User: How can a nanobody grip a protein surface where helices, strands and loops mix greasy side chains with charged and polar ones? My target is a bacterial SDR family oxidoreductase.

Target sequence: MDLGLKGKVAVVTGGTAGIGLATAQAFIDEGAYVAVCGRHLDLLKTALKQLGNNAFGCQTDMTNENEVYGFARQVNDHFGHIDIWVNNVGASFARKDTWYTGKEIDAHYAVNFKSVVMGSQAAIPYLEKQGGVIINVSSLAARCATSGRATLYGPMKAAVVNYTNTLAGEVAAKGIRVLCIMPGFTLTPLVAQTIAPEELNKQVKSCLLRRPAQPEEIAGPIVFLASQQAAYMDAATIEVSGGRNVTLNPGYSYND

Starting nanobody: QVQLQESGGGLVQAGGSLRLSCTASGRTEILGGMGWFRQAPGKDREFVAAIFLLFGRADNAGSVKGRFTISRDNAKNTVYLQMNSLKPEDTAVYYCAAKDVNLSFRAGEYDYWGQGTQVTVSS

Backbone model:
Amino acid sequence: MDLGLKGKVAVVTGGTAGIGLATAQAFIDEGAYVAVCGRHLDLLKTALKQLGNNAFGCQTDMTNENEVYGFARQVNDHFGHIDIWVNNVGASFARKDTWYTGKEIDAHYAVNFKSVVMGSQAAIPYLEKQGGVIINVSSLAARCATSGRATLYGPMKAAVVNYTNTLAGEVAAKGIRVLCIMPGFTLTPLVAQTIAPEELNKQVKSCLLRRPAQPEEIAGPIVFLASQQAAYMDAATIEVSGGRNVTLNPGYSYND
Amino acid sequence: QVQLQESGGGLVQAGGSLRLSCTASGRTEILGGMGWFRQAPGKDREFVAAIFLLFGRADNAGSVKGRFTISRDNAKNTVYLQMNSLKPEDTAVYYCAAKDVNLSFRAGEYDYWGQGTQVTVSS
């Protein structure tokens, strides 16, 4: 299957670790050029050394409007065009012992939703020149609420799903597709370093596949959605969750 | 792993021109970008110009825009700084710098530095 990505320019926001880095690497492996960003220079340099000279990077806070527009401009200046934009910046914050302050609400909004809107708006002028695609990284949390965790994360990721569909309708005539992916439980380096073994075992039992995803297993679908093979997919949300929390009896076939 | 050698400095009258060269040696295949910084006596080192080696996109500091042009010759592992319409305030030691990744051009992020070449512009 030819994905038609050779020579395309793909932006992956927050592409210095985890799903973002795996996605950037997967685009490189398909012959694309890649731009990544992050707030931490050392992580950005490490990611760029892995990705090679077909990658370009900028230190960027995706919650800062001027930095986001500056990032898009620098990517276009470097490669001459932008074909694919993946909004991958996001974070889940643990809830404290008290209810949220206004600042904490603003922080959840900024990193998980504003960053997606700012990235998309910055990309559109470049994507419309030849057509292109925006892919928003949401989460299973958009569909499957979990009490006792970061209460605002799910709502923000649900907003990303709705925004995807609204934006798709607004930019279709410009030749821009807008898609969303909902990853499930993914064993990123951060998760691997921090999760207790007993908690890992508990969480994987809610997945029909009985394991977490590796970051590359989220990256593959993202790269496919950006490809010519997905050209008829627009305003679509694709769950990549290993069947997590889709049936009330997930252990049935395992004789649990 | 990479050494940088500057050449082409010297004394020139105001309004004149100079061309600086910087040749990279060693593991040059790892280099993403190369550029020039300068430091006048008693001042901080400042960005002058830089170029990405693979794609050739260049950027210049505002103070030299329109007067200085950076270019590359990848076959020779060399970048050039063409300095036209030189002014006394361009007097400085000019340093070649290189980075082993394609990051945005500004100072503090370059991995390799040359020893510098003096440019003196007389009034």

Advisor: It has to cover the greasy patches without stranding polar groups away from water or a partner. None of these binders has been made or tested, so all structures and outcomes are predictions. Numbering runs sequentially along each chain, with no antibody scheme. Each design is compared with the template, the best so far, initially your starting nanobody.

User: Would G108H, in CDR3, be predicted to bind more weakly or more strongly than the template?

Advisor: More weakly, most likely. Neither the glycine nor the histidine version settles into a reliable pose, so contacts cannot explain the difference. The template stays.

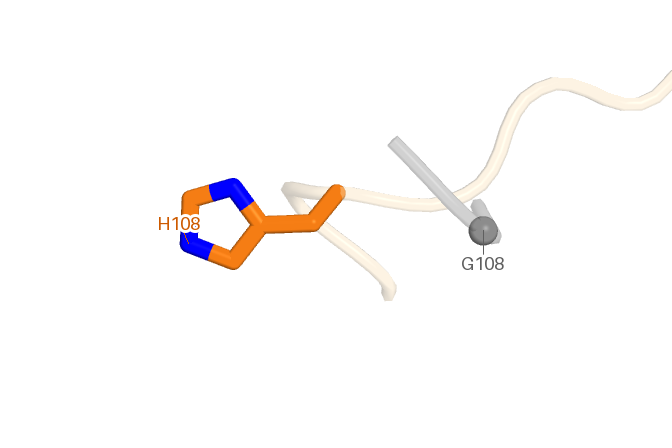
G108H, with the old binder laid onto the new pose and no target residue near enough to draw; close-ups show old side chains gray, new ones orange and target residues blue. Dashes in these pictures mark polar contacts in a single prediction; only those that persist from model to model count as bonds in the text.

User: Does E109Y give better predicted affinity?

Advisor: No, about equal. Trading this CDR3 acid for an aromatic ring leaves the binding mode just as uncertain, and the mutation is not kept.

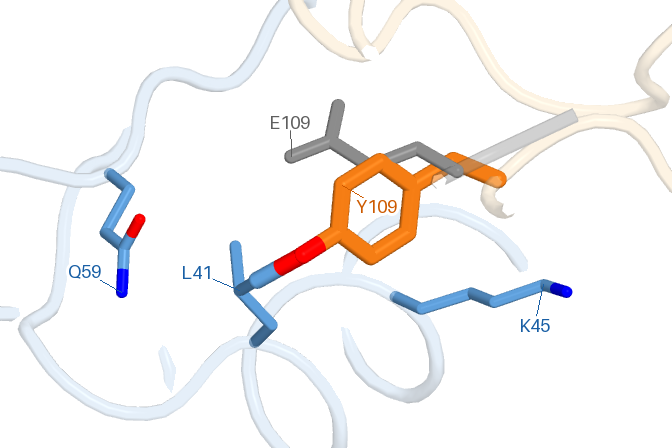
E109Y, with target Leu41, Lys45 and Gln59.

User: Suppose G32R were present in CDR1. Would the model make this a poorer binder?

Advisor: No, a far better one. A well-defined pose appears, with binder Arg32 lying against Asn53 in a target loop and hydrogen bonding to it. Arginine plausibly supplies reach and a polar tip that glycine lacks. This design becomes the template.

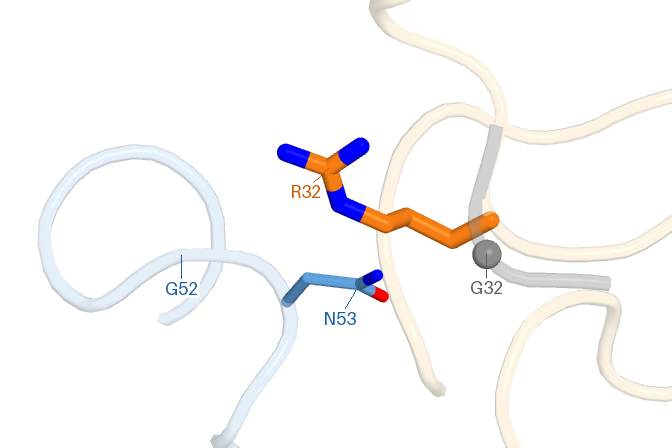
G32R, with target Gly52 and Asn53.

User: If we then make R32K, do we lose affinity?

Advisor: Yes, predicted affinity falls. Lysine still touches target Asn53 and hydrogen bonds to it, although binder Asn102 loses its own bond to that residue. Positive charge alone seems insufficient, and arginine's broad, flat tip may fit better. Arg32 stays.

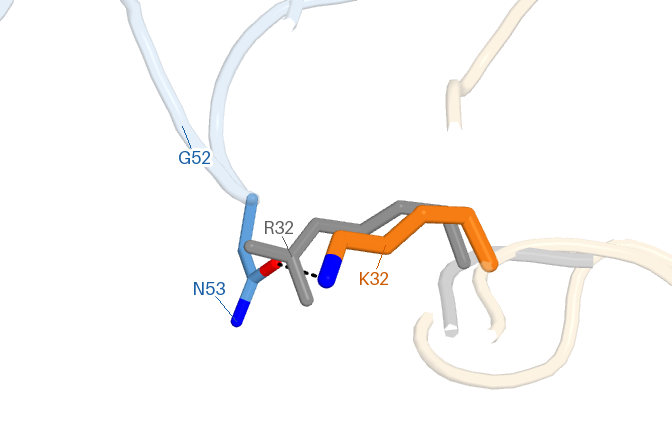
R32K, with target Gly52 and Asn53.

User: Would S104P, in CDR3, weaken or strengthen predicted binding?

Advisor: Strengthen it, most likely. Binder Ser104 makes a backbone-to-backbone hydrogen bond with target Gly57. Proline gives that up and rests against target Phe56, Cys58 and Gln74. Binder Asn102 also trades its bond to target Asn53 for contact with His78. The ring probably suits this largely nonpolar patch and may stiffen the loop. The template is now G32R+S104P.

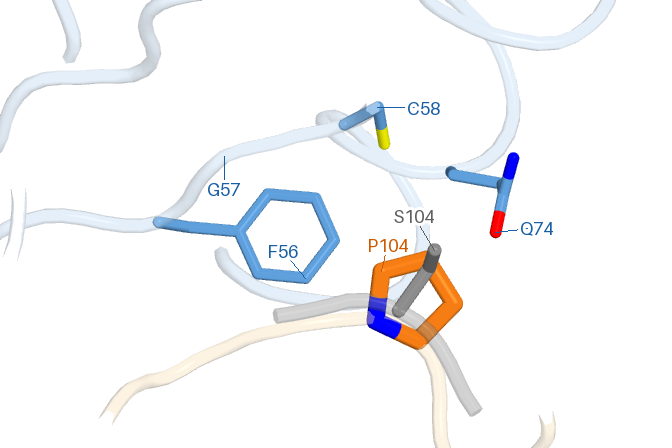
S104P, with target Phe56, Gly57, Cys58 and Gln74.

User: Does R32A improve on that template's computed affinity?

Advisor: No, it is far poorer. In the template, binder Arg32 leans on target Asn53; with alanine, the whole pose becomes uncertain. A methyl group is presumably too short to take over, so we keep arginine.

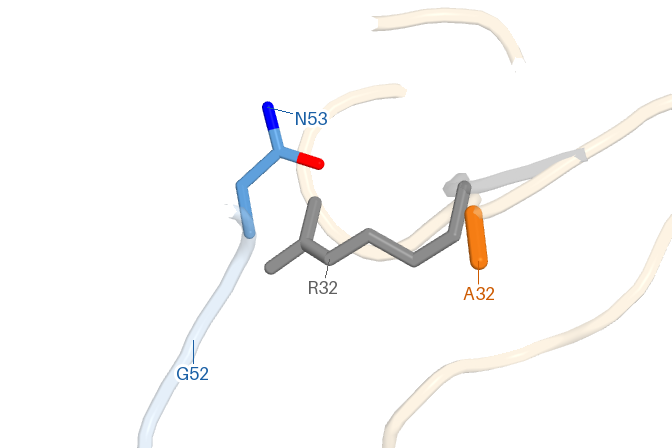
R32A laid onto the earlier design's pose, with target Gly52 and Asn53.

User: With P104N, would we expect a poorer binder?

Advisor: Yes, a poorer one. Asparagine only grazes target Phe56, Gly57 and Gln74, losing proline's close fit and its contact with Cys58. Binder Arg32 and Asn102 regain hydrogen bonds to target Asn53, but these apparently do not compensate. Pro104 remains.

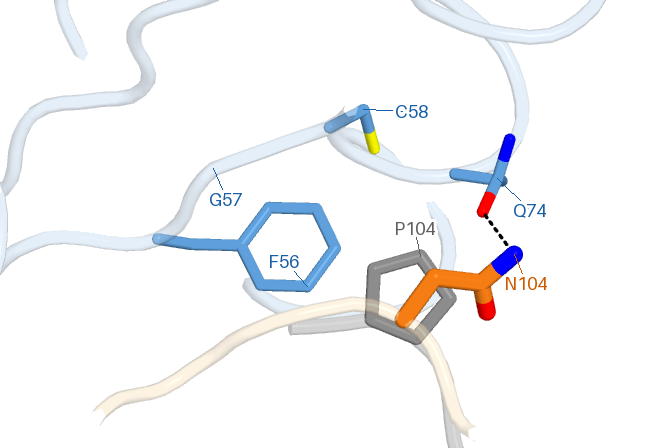
P104N, with target Phe56, Gly57, Cys58 and Gln74.

User: If we make V101I in CDR3, does predicted affinity drop?

Advisor: Yes, it drops. Binder Val101 sits against Leu48 and Lys49 on a target helix. Isoleucine touches Lys45 and Lys49 but leaves Leu48, while binder Arg32 gains a hydrogen bond to target Asn53. The extra carbon may spoil the fit against the leucine. The template is unchanged.

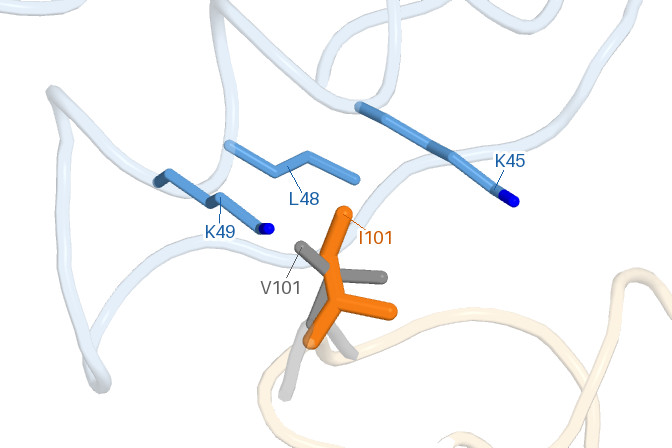
V101I, with target Lys45, Leu48 and Lys49.

User: Would L103E, in the same loop, bind more weakly or more strongly?

Advisor: More weakly, the model suggests. Binder Leu103 nestles against target Leu44, Lys45 and Leu48. Glutamate exchanges that for a salt bridge with Lys45. Hydrogen bonds also appear from binder Arg32 and Asn102 to target Asn53, and through a backbone group between binder Glu109 and target Lys45. Covering the leucines seems worth more than these polar gains, so Leu103 stays.

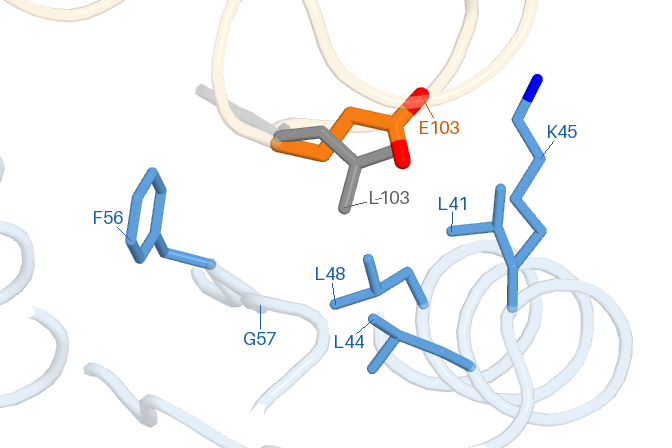
L103E, with target Leu41, Leu44, Lys45, Leu48, Phe56 and Gly57.

User: Does R32Q offer better predicted affinity?

Advisor: No, poorer. Glutamine lies against target Asn53 just as arginine does, so the contacts do not explain the loss. A fairly long polar side chain seems enough to hold the pose, but arginine remains the choice.

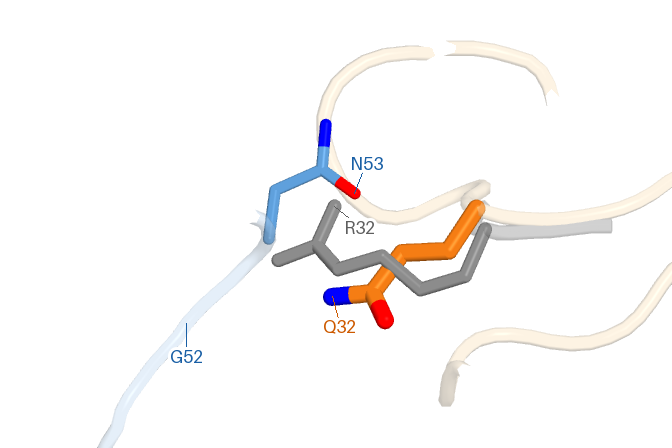
R32Q, with target Gly52 and Asn53.

User: Suppose R32I were present. Would the computed binding be poorer?

Advisor: Yes, far poorer. Arginine's contact with target Asn53 gives way to a complex with no dependable pose. Isoleucine is branched and nonpolar, and its result suggests that this position needs length and polarity more than bulk. The mutation is dropped.

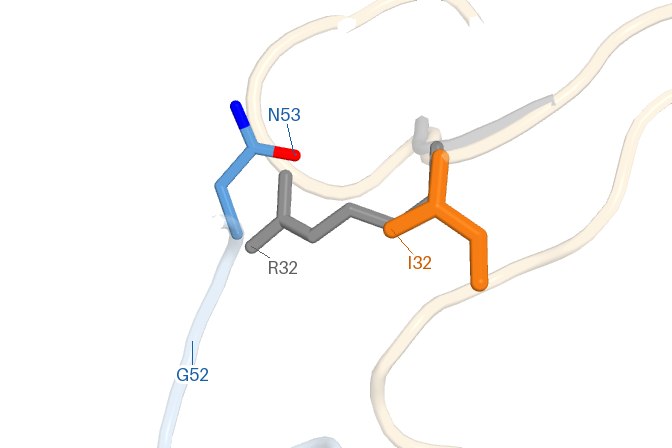
R32I laid onto the earlier design's pose, with target Gly52 and Asn53.

User: If we make V101T, do we lose affinity?

Advisor: Yes, it is predicted to fall. Threonine keeps valine's shape and its contacts with target Leu48 and Lys49. Binder Asn102 even gains a hydrogen bond to target Asn53, and binder Leu103 reaches target Leu41. The likely cost is placing a hydroxyl against leucine and the carbon stem of lysine. Val101 stays.

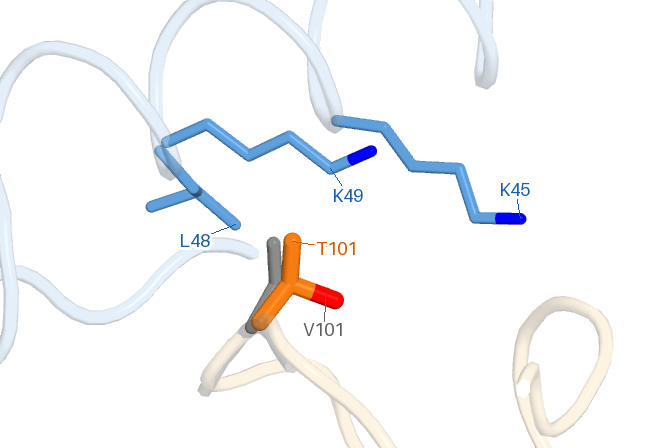
V101T, with target Lys45, Leu48 and Lys49.

User: Would R57G, in CDR2, bind more weakly or more strongly in the model?

Advisor: Probably neither; roughly equally. Binder Arg57 touches target Asp77 and hydrogen bonds to its backbone, whereas glycine makes no lasting contact. Binder Pro104 also leaves target Gln74, while binder Asp111 gains a salt bridge with target Lys45. Either the changes offset each other or this arginine contributes little. The template keeps Arg57.

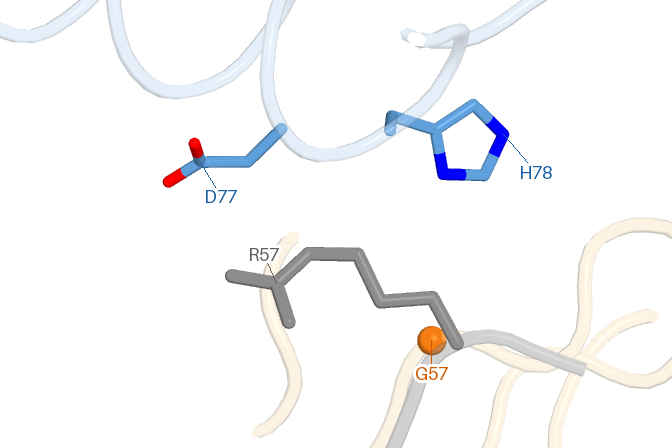
R57G, with target Asp77 and His78.

User: Does V101A raise the expected affinity?

Advisor: No, it lowers it. Alanine holds on to target Leu48 but no longer reaches Lys49, and binder Pro104 loses target Gln74. Binder Phe55 and Leu103 pick up target His78 and Leu41 respectively, and binder Asn102 bonds to target Asn53. Even so, alanine probably leaves too much of the helix uncovered, and valine is retained.

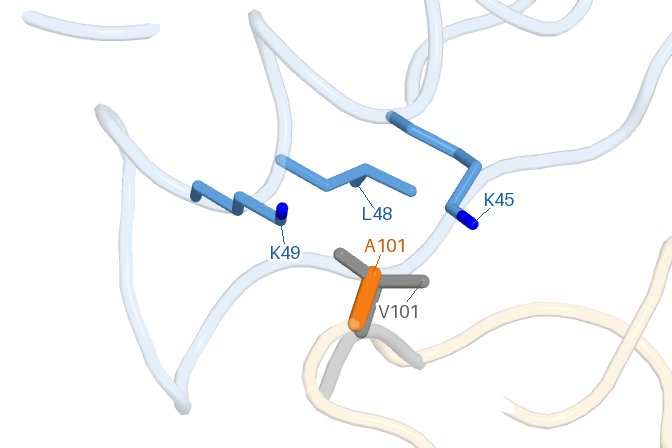
V101A, with target Lys45, Leu48 and Lys49.

User: And with V101G, would this be a poorer binder?

Advisor: Yes, a far poorer one by prediction. Glycine has no side chain to lay against target Leu48 and Lys49, and no reliable pose survives. Added flexibility in CDR3 may compound the loss. The template stands.

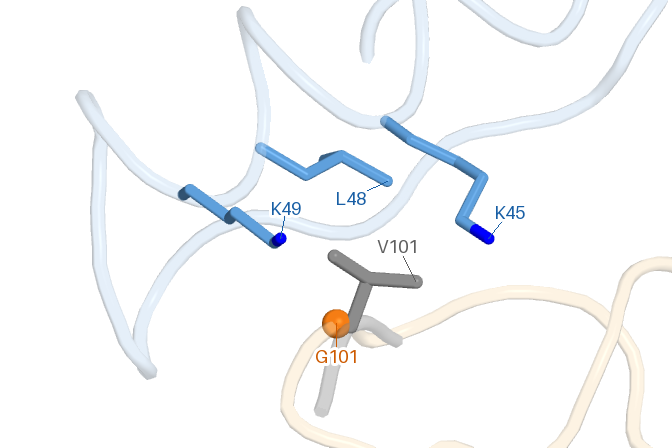
V101G, with target Lys45, Leu48 and Lys49.

User: If we make F55I in CDR2, do we lose affinity?

Advisor: No, we are predicted to gain it. Binder Phe55 contacts target Tyr33 and Phe79. Isoleucine instead settles against target His78, which binder Asn102 stops touching. The smaller side chain may let CDR2 sit more comfortably on that helix, though the contacts alone do not show why the trade pays. This design becomes the template.

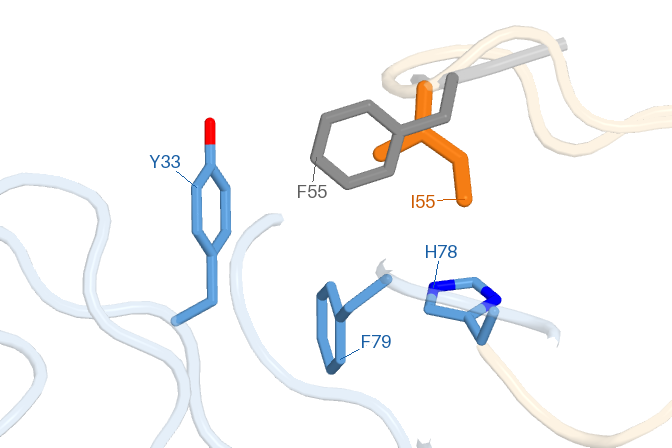
F55I, with target Tyr33, His78 and Phe79.

User: Which design is best overall?

Advisor: G32R+S104P+F55I, which has a confidently modelled interface and is predicted to bind far better than the starting nanobody.

Final sequence: QVQLQESGGGLVQAGGSLRLSCTASGRTEILRGMGWFRQAPGKDREFVAAIFLLIGRADNAGSVKGRFTISRDNAKNTVYLQMNSLKPEDTAVYYCAAKDVNLPFRAGEYDYWGQGTQVTVSS

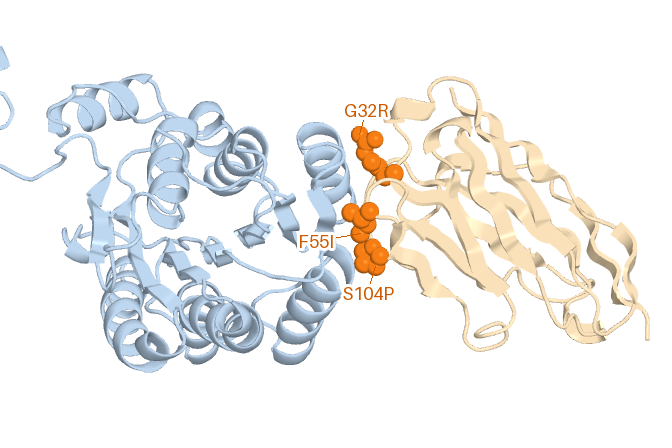
The whole final complex, with the target pale blue, the binder pale orange and the side chains that differ from the start as orange spheres.

User: So what does this target want from a binder?

Advisor: The predictions favor a closely fitted, largely nonpolar CDR3. Binder Val101 and Leu103 together cover the target helix at Leu44, Lys45, Leu48 and Lys49, and binder Pro104 rests on the strand at Phe56 and Cys58. In CDR1, they favor long, polar Arg32 beside target Asn53, and in CDR2, Ile55 against target His78.

Other contacts complete the modelled interface. Binder Asn102 hydrogen bonds to the target backbone at Asn53, Ala55 and Gly57, while binder Asp100 and Asp111 pair with target Lys49 and Lys45 respectively. Binder Phe52 touches target Phe56 and His78, and binder Leu54 touches target Asn53 and Asn54. None of these binder positions is varied, so their individual worth is unknown. Binder Arg57 meets target Asp77 and His78, but appears dispensable in the template where it is replaced.

The predictions argue most strongly against tiny or nonpolar residues at binder position 32 and glycine at 101. They also disfavor making 101 larger, smaller or more polar than valine, and giving up nonpolar contact at 103 or 104 for an acid or an amide, even when new hydrogen bonds or a salt bridge come with the exchange.